Single substitutions in a minibinder against a muconolactone isomerase domain-containing protein

The target is a muconolactone isomerase domain-containing protein from the Bacteroidota/Chlorobiota group.

Target sequence, possibly one domain of the protein: MASPQLYMAELDLPVPFTQEFISLIPAQRLAIGKLMTAGAVLSISVAADRSKAWTIISAKSEEQAREIISKFPISNMIRYTLRPLFVHETVDMGLPKMSMN

Starting minibinder sequence: SRLAVVIDIVADIPQAPSDRTAVEDLKALVGYLKQTEDDGDDDEEELRRLERLIRRAIRATRNPAVIRALRRLLRLVRRRLRRQ

Predicted structure:
Amino acid sequence: MASPQLYMAELDLPVPFTQEFISLIPAQRLAIGKLMTAGAVLSISVAADRSKAWTIISAKSEEQAREIISKFPISNMIRYTLRPLFVHETVDMGLPKMSMN
Amino acid sequence: SRLAVVIDIVADIPQAPSDRTAVEDLKALVGYLKQTEDDGDDDEEELRRLERLIRRAIRATRNPAVIRALRRLLRLVRRRLRRQ
């Protein structure tokens, strides 16, 4: 079974947001939430000026990562780049772990 | 929720890169609220939070065009609140 790879997707968002783009955001948030639950998306960040978003995608290949992005509700209104990640570290946000041994 | 995106954008209006961007964002939000007016799924607490945010943004803004756009959005939010 092949191990997934991590990709940083950098999305160019329309600035300012149009009514059409805003109308898709609820569906986009739902889609991202499902992908996070499935483990296919690890994070989403949006720049303060709303010009960029970054999402980390877990996929078997760059082609699969592109396929995931192609299914975003906002996919036809954005451009993006993908970059495979060598290292990804983040803080542990889980519950305190009880000692076992 | 549908109101979460409106709340996020309104909260950012005082930090918009320009008054033109703020006005365009607010026009888009007005259009969105009109488009979803009859959906009937609004959370009252989110509407009240949004009203407070719009009033705060009006106080923080000097440009008359931005204030007019904020007041237009405020009227739509208050109309929805009356339906609760």

Every structure and outcome described here reflects a computed prediction of the interface rather than a laboratory measurement.

The first binder mutant, T21N, is predicted to bind better than the starting design and becomes the baseline. The starting design has no reliable placement on the target, whereas the mutant puts N21, in its second helix, just within reach of target P16. So marginal a contact does not explain the gain.

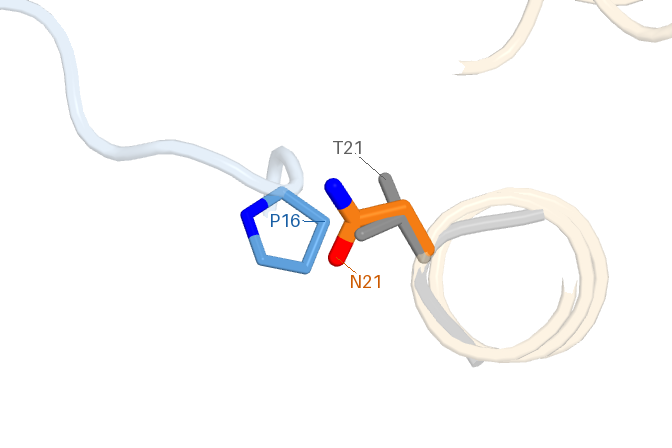
T21N beside target P16, with the old side chain in gray, the new one in orange and the target residue in blue. Throughout, dashed lines are the polar contacts of just the one model drawn; the text counts only contacts that most of the models share.

Y32G is predicted to weaken binding greatly. In the baseline, Y32 on the second helix lies against target I22 and S23, and with glycine the binder can no longer be placed with confidence. Glycine removes the ring's packing surface and may also loosen the helix.

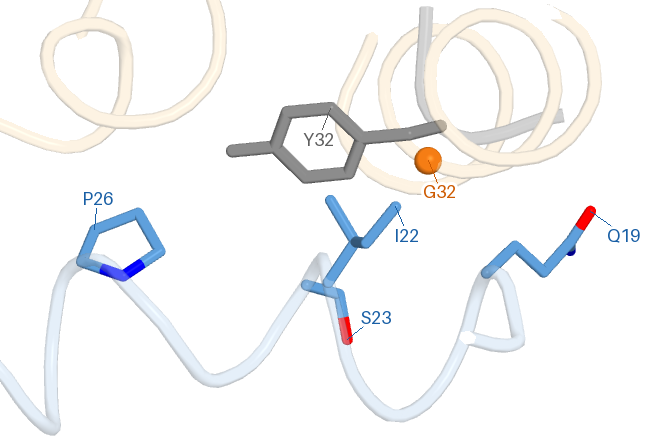
Y32G with target Q19, I22, S23 and P26.

V5A, in the binder's first helix, is strongly disfavored by the calculation. The valine rests on target I22 and I25, while the mutant has no well-defined binding mode. Alanine is probably too short to cover this hydrophobic patch.

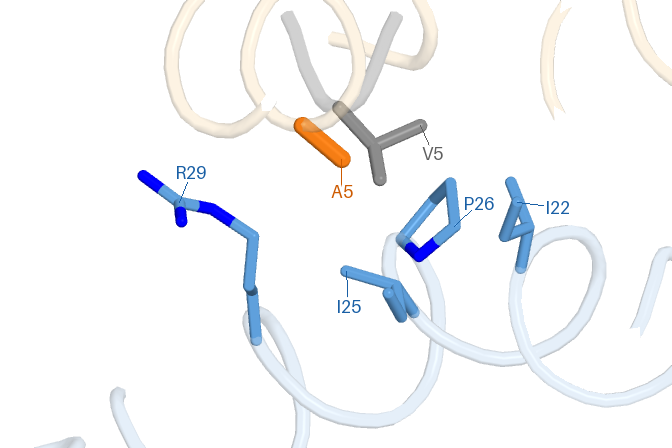
V5A with target I22, I25, P26 and R29.

The L29F mutant is predicted to bind far worse. Binder L29 packs against target I22, and phenylalanine leaves the arrangement of the complex uncertain. Since both side chains are hydrophobic, the likely difficulty is the size and shape of the ring.

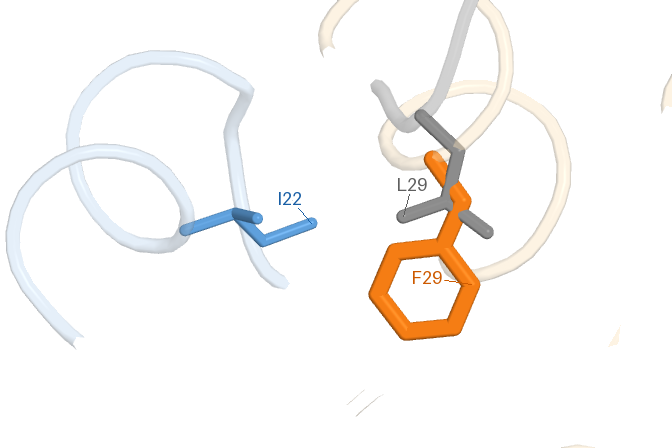
L29F beside target I22.

D25P is predicted to be highly deleterious. Binder D25 forms a salt bridge with target R50, and no dependable pose emerges once it is replaced. Proline lacks both the charge and a backbone amide hydrogen, so it may distort the second helix as well as remove the ion pair.

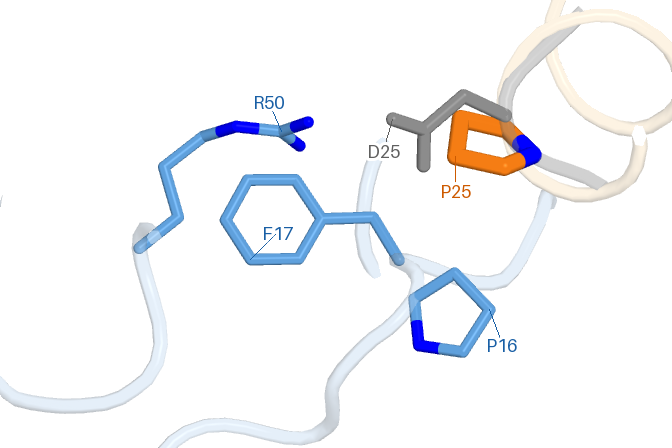
D25P laid onto the earlier design's pose, with target P16, F17 and R50.

The calculation strongly disfavors D8Y. The aspartate on the first helix pairs with target R29, whereas the tyrosine mutant cannot be positioned reliably. A bulky, neutral ring is presumably a poor replacement for a carboxylate facing this arginine.

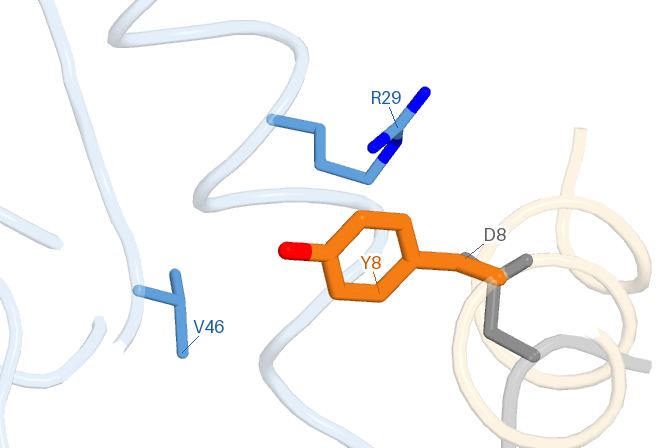
D8Y with target R29 and V46.

A28G is predicted to weaken binding. Binder A28 sits against target T18 and Q19, and without its methyl group the docking becomes uncertain. Lost packing and the lower helix propensity of glycine could both contribute.

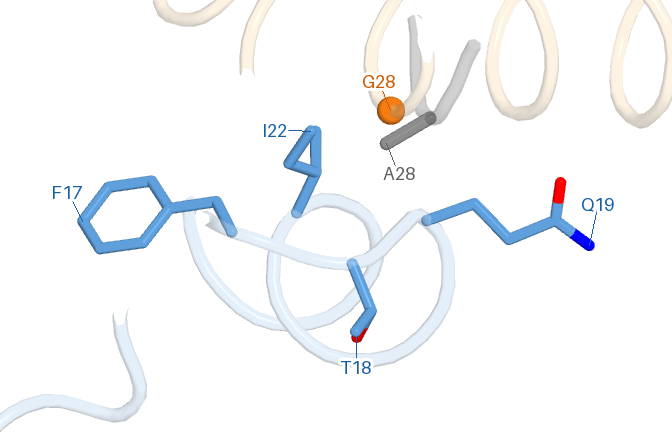
A28G with target F17, T18, Q19 and I22.

Y32A is predicted to bind much worse than the baseline. The ring that meets target I22 and S23 is gone, and no clear pose remains. Because alanine suits a helix well, missing side-chain contact explains both this result and Y32G better than backbone flexibility does.

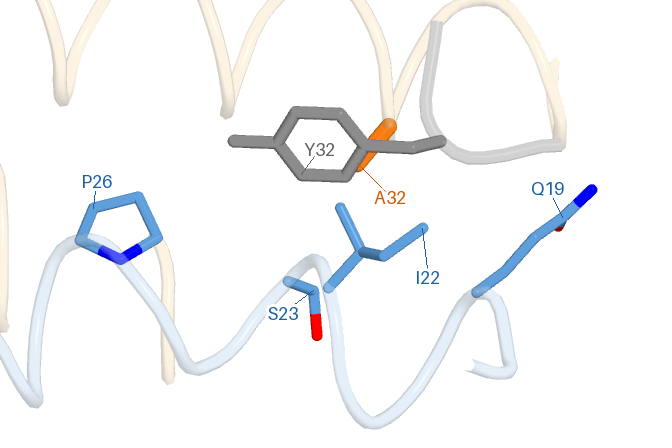
Y32A with target Q19, I22, S23 and P26.

Y32H is predicted to be strongly deleterious. Histidine keeps an aromatic ring where tyrosine contacts target I22 and S23, yet the binder's placement is again unresolved. A smaller, more polar ring apparently cannot supply the same packing.

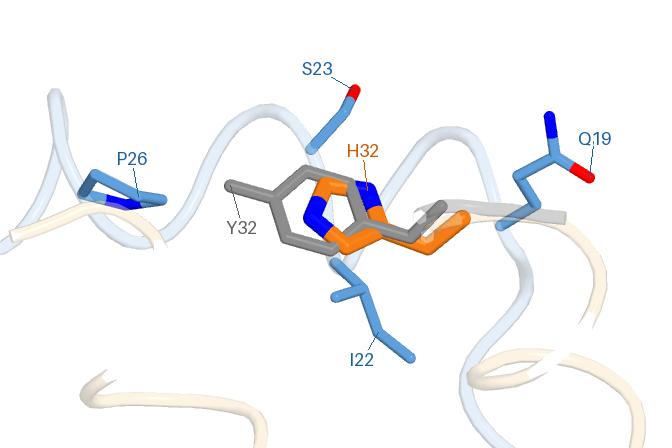
Y32H with target Q19, I22, S23 and P26.

A28I is disfavored by the calculation. The alanine's fit against target T18 and Q19 gives way to a poorly defined complex, perhaps because the branched side chain crowds the target. Together with A28G, this suggests a space suited to about a methyl group.

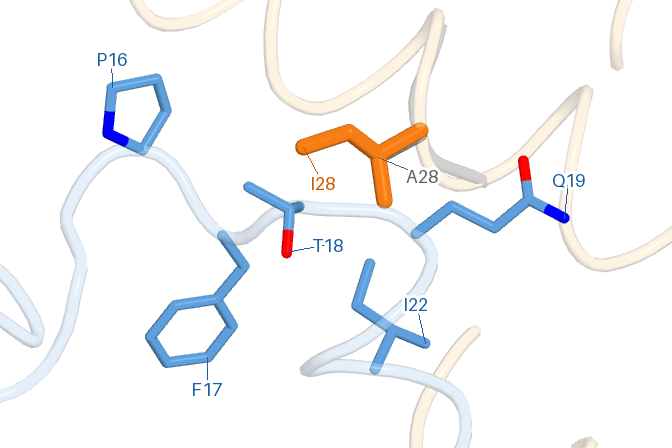
A28I laid onto the earlier design's pose, with target P16, F17, T18, Q19 and I22.

R2H is predicted to strengthen binding and joins T21N in the baseline. Near the start of the first helix, the arginine packs against target P26, whereas the histidine only grazes it. The reduced contact offers no clear reason for the improvement.

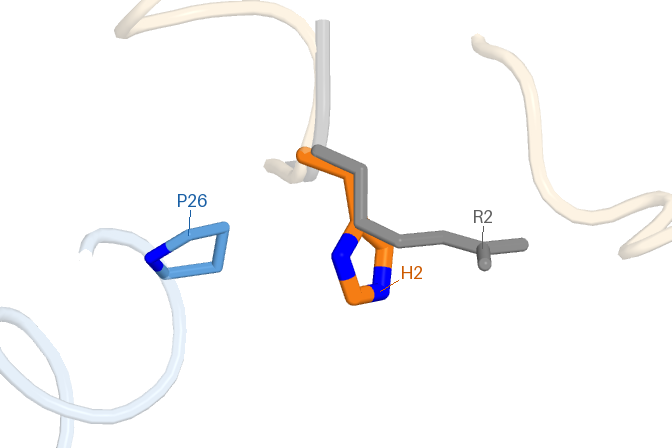
R2H beside target P26.

V5F is predicted to weaken binding sharply. Valine fits against target I22 and I25, but phenylalanine yields no trustworthy pose. With alanine also disfavored, the patch seems to select for an intermediate size as well as hydrophobicity.

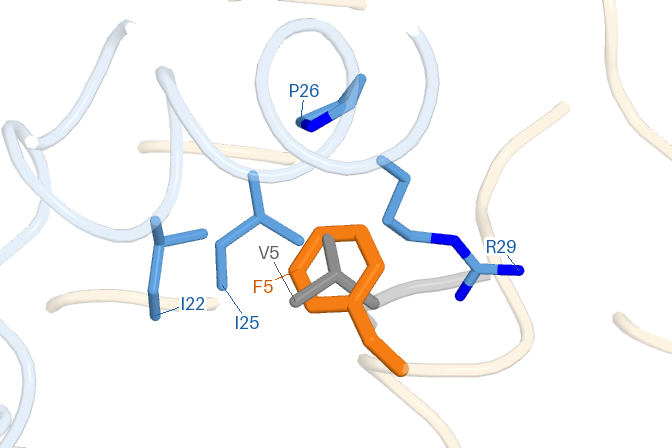
V5F with target I22, I25, P26 and R29.

A4L, on the first helix, is predicted to be deleterious. Alanine and leucine both make only glancing contact with target R29. The larger side chain thus adds no evident packing, and the contacts leave the loss unexplained.

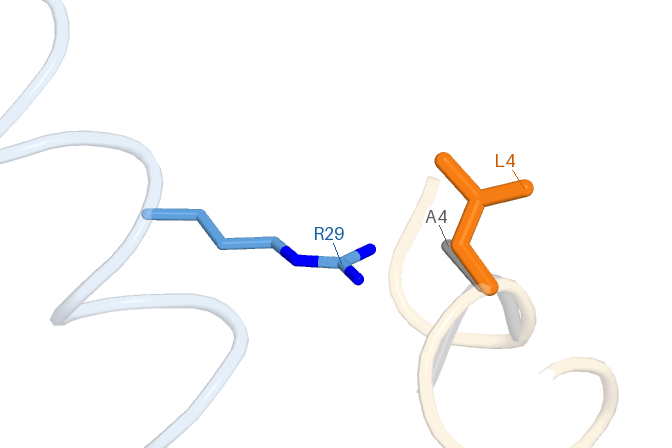
A4L beside target R29.

The D8T mutant is predicted to bind far worse. Threonine cannot maintain the aspartate's salt bridge to target R29, and the binding mode becomes indeterminate. As the two side chains are similar in size, lost charge is a likelier common cause for D8T and D8Y than bulk.

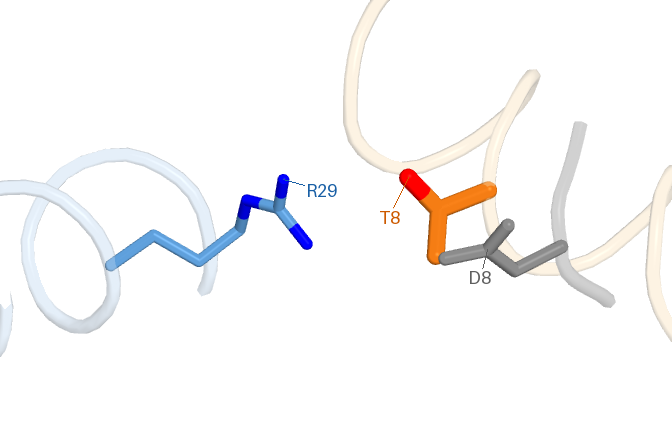
D8T beside target R29.

D25Q is predicted to be neutral and is not carried forward. The salt bridge to target R50 disappears, but the glutamine packs against target P16 and F17 and hydrogen bonds to the F17 backbone. Binder I9 also gains contact with target F17. These new interactions appear roughly to offset the lost ion pair.

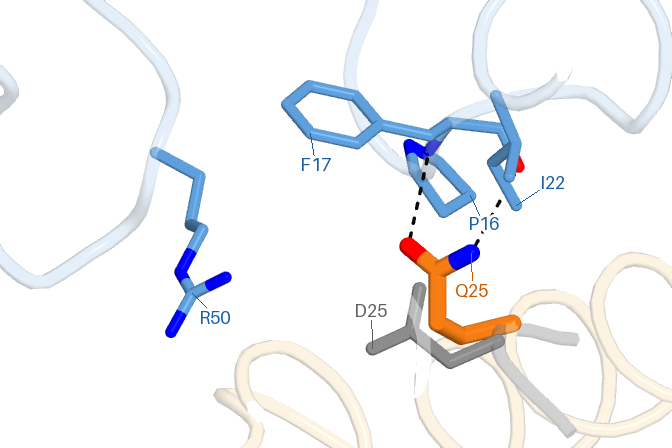
D25Q with target P16, F17, I22 and R50.

Y32A, now made on the T21N/R2H baseline, is again strongly disfavored by the calculation. Removing the tyrosine's contact with target I22 and S23 still leaves the binder without a convincing position, so R2H does not appear to lessen the need for this ring.

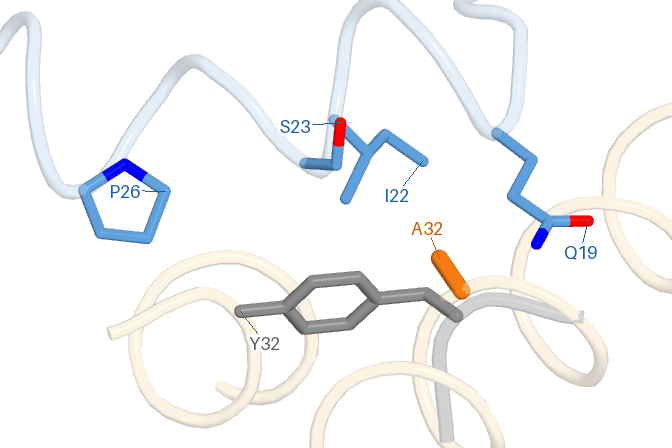
Y32A laid onto the earlier design's pose, with target Q19, I22, S23 and P26.

D8L is predicted to be highly deleterious. Leucine offers no charge to target R29, the aspartate's partner, and the modelled complex is unreliable. Aromatic, small polar and aliphatic replacements all fare poorly, which points to the carboxylate as the important feature.

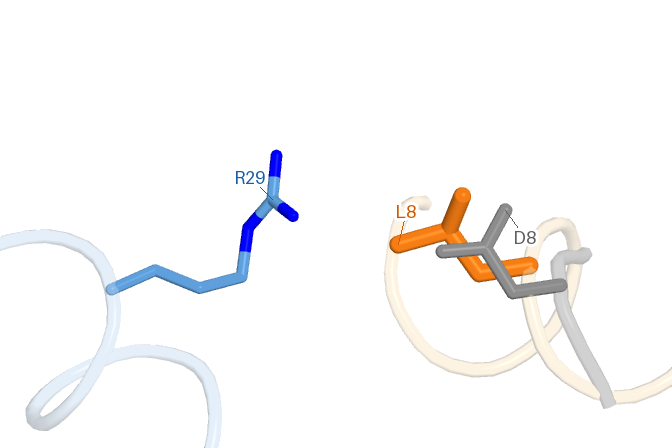
D8L beside target R29.

D25E is predicted to strengthen binding greatly and is added to the baseline. Glutamate keeps the aspartate's salt bridge to target R50 while also packing against target P16 and F17 and hydrogen bonding to the F17 backbone. Nearby, binder N21 now packs against target P16, and binder A28 regains its packing on target Q19. The comparison with D25Q suggests that the extra methylene supplies the reach to this target loop and the charge preserves the ion pair. Of the residues tried here, only glutamate has both.

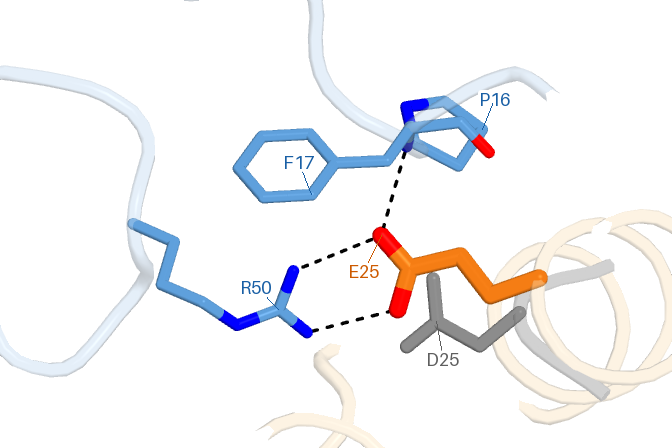
D25E with target P16, F17 and R50.

I9V is predicted to bind much worse. In the baseline, I9 on the first helix lies against target F17 and I22, whereas valine loses that packing and merely brushes target R50. Shortening the side chain by one carbon probably leaves this hydrophobic surface poorly covered.

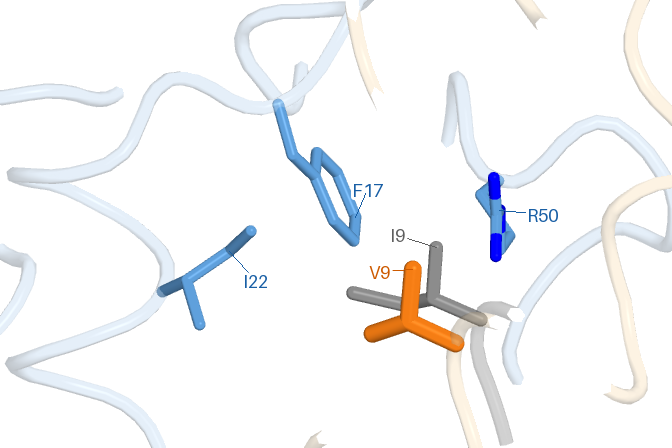
I9V with target F17, I22 and R50.

The best design overall is R2H/T21N/D25E, which has a confidently modelled interface and is predicted to bind far better than the starting design.

Final sequence: SHLAVVIDIVADIPQAPSDRNAVEELKALVGYLKQTEDDGDDDEEELRRLERLIRRAIRATRNPAVIRALRRLLRLVRRRLRRQ

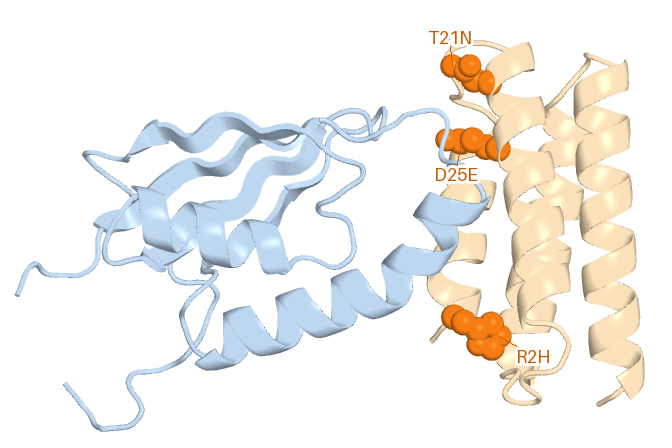
The whole final complex, with the target in pale blue, the binder in pale orange and the R2H/T21N/D25E side chains as orange spheres.

Against this target, the predictions favor a binder whose first two helices fit closely around target I22 and the neighboring F17 and I25. Binder V5, I9, L29 and Y32 carry this packing. The preference is for aliphatic side chains of just these sizes at positions 5, 9 and 29, tyrosine at 32, and a small alanine at 28 against target T18 and Q19.

The predictions also favor acidic side chains opposite the target's arginines: aspartate at binder position 8 for target R29, and glutamate at binder position 25, long enough to engage both target R50 and the loop at P16 and F17. Histidine at binder position 2 and asparagine at 21 are favored for less evident reasons. In the final model, binder D12 also pairs with target R50, binder E24 rests on target P16, and binder Q35 and the G31 backbone hydrogen bond to target Q19, although no mutant tests these contacts. The changes to avoid, according to the calculation, are removing the charge at binder position 8, placing proline at 25, shrinking or enlarging 5 or 28, trimming 9 or 32, and adding bulk at 4 or 29.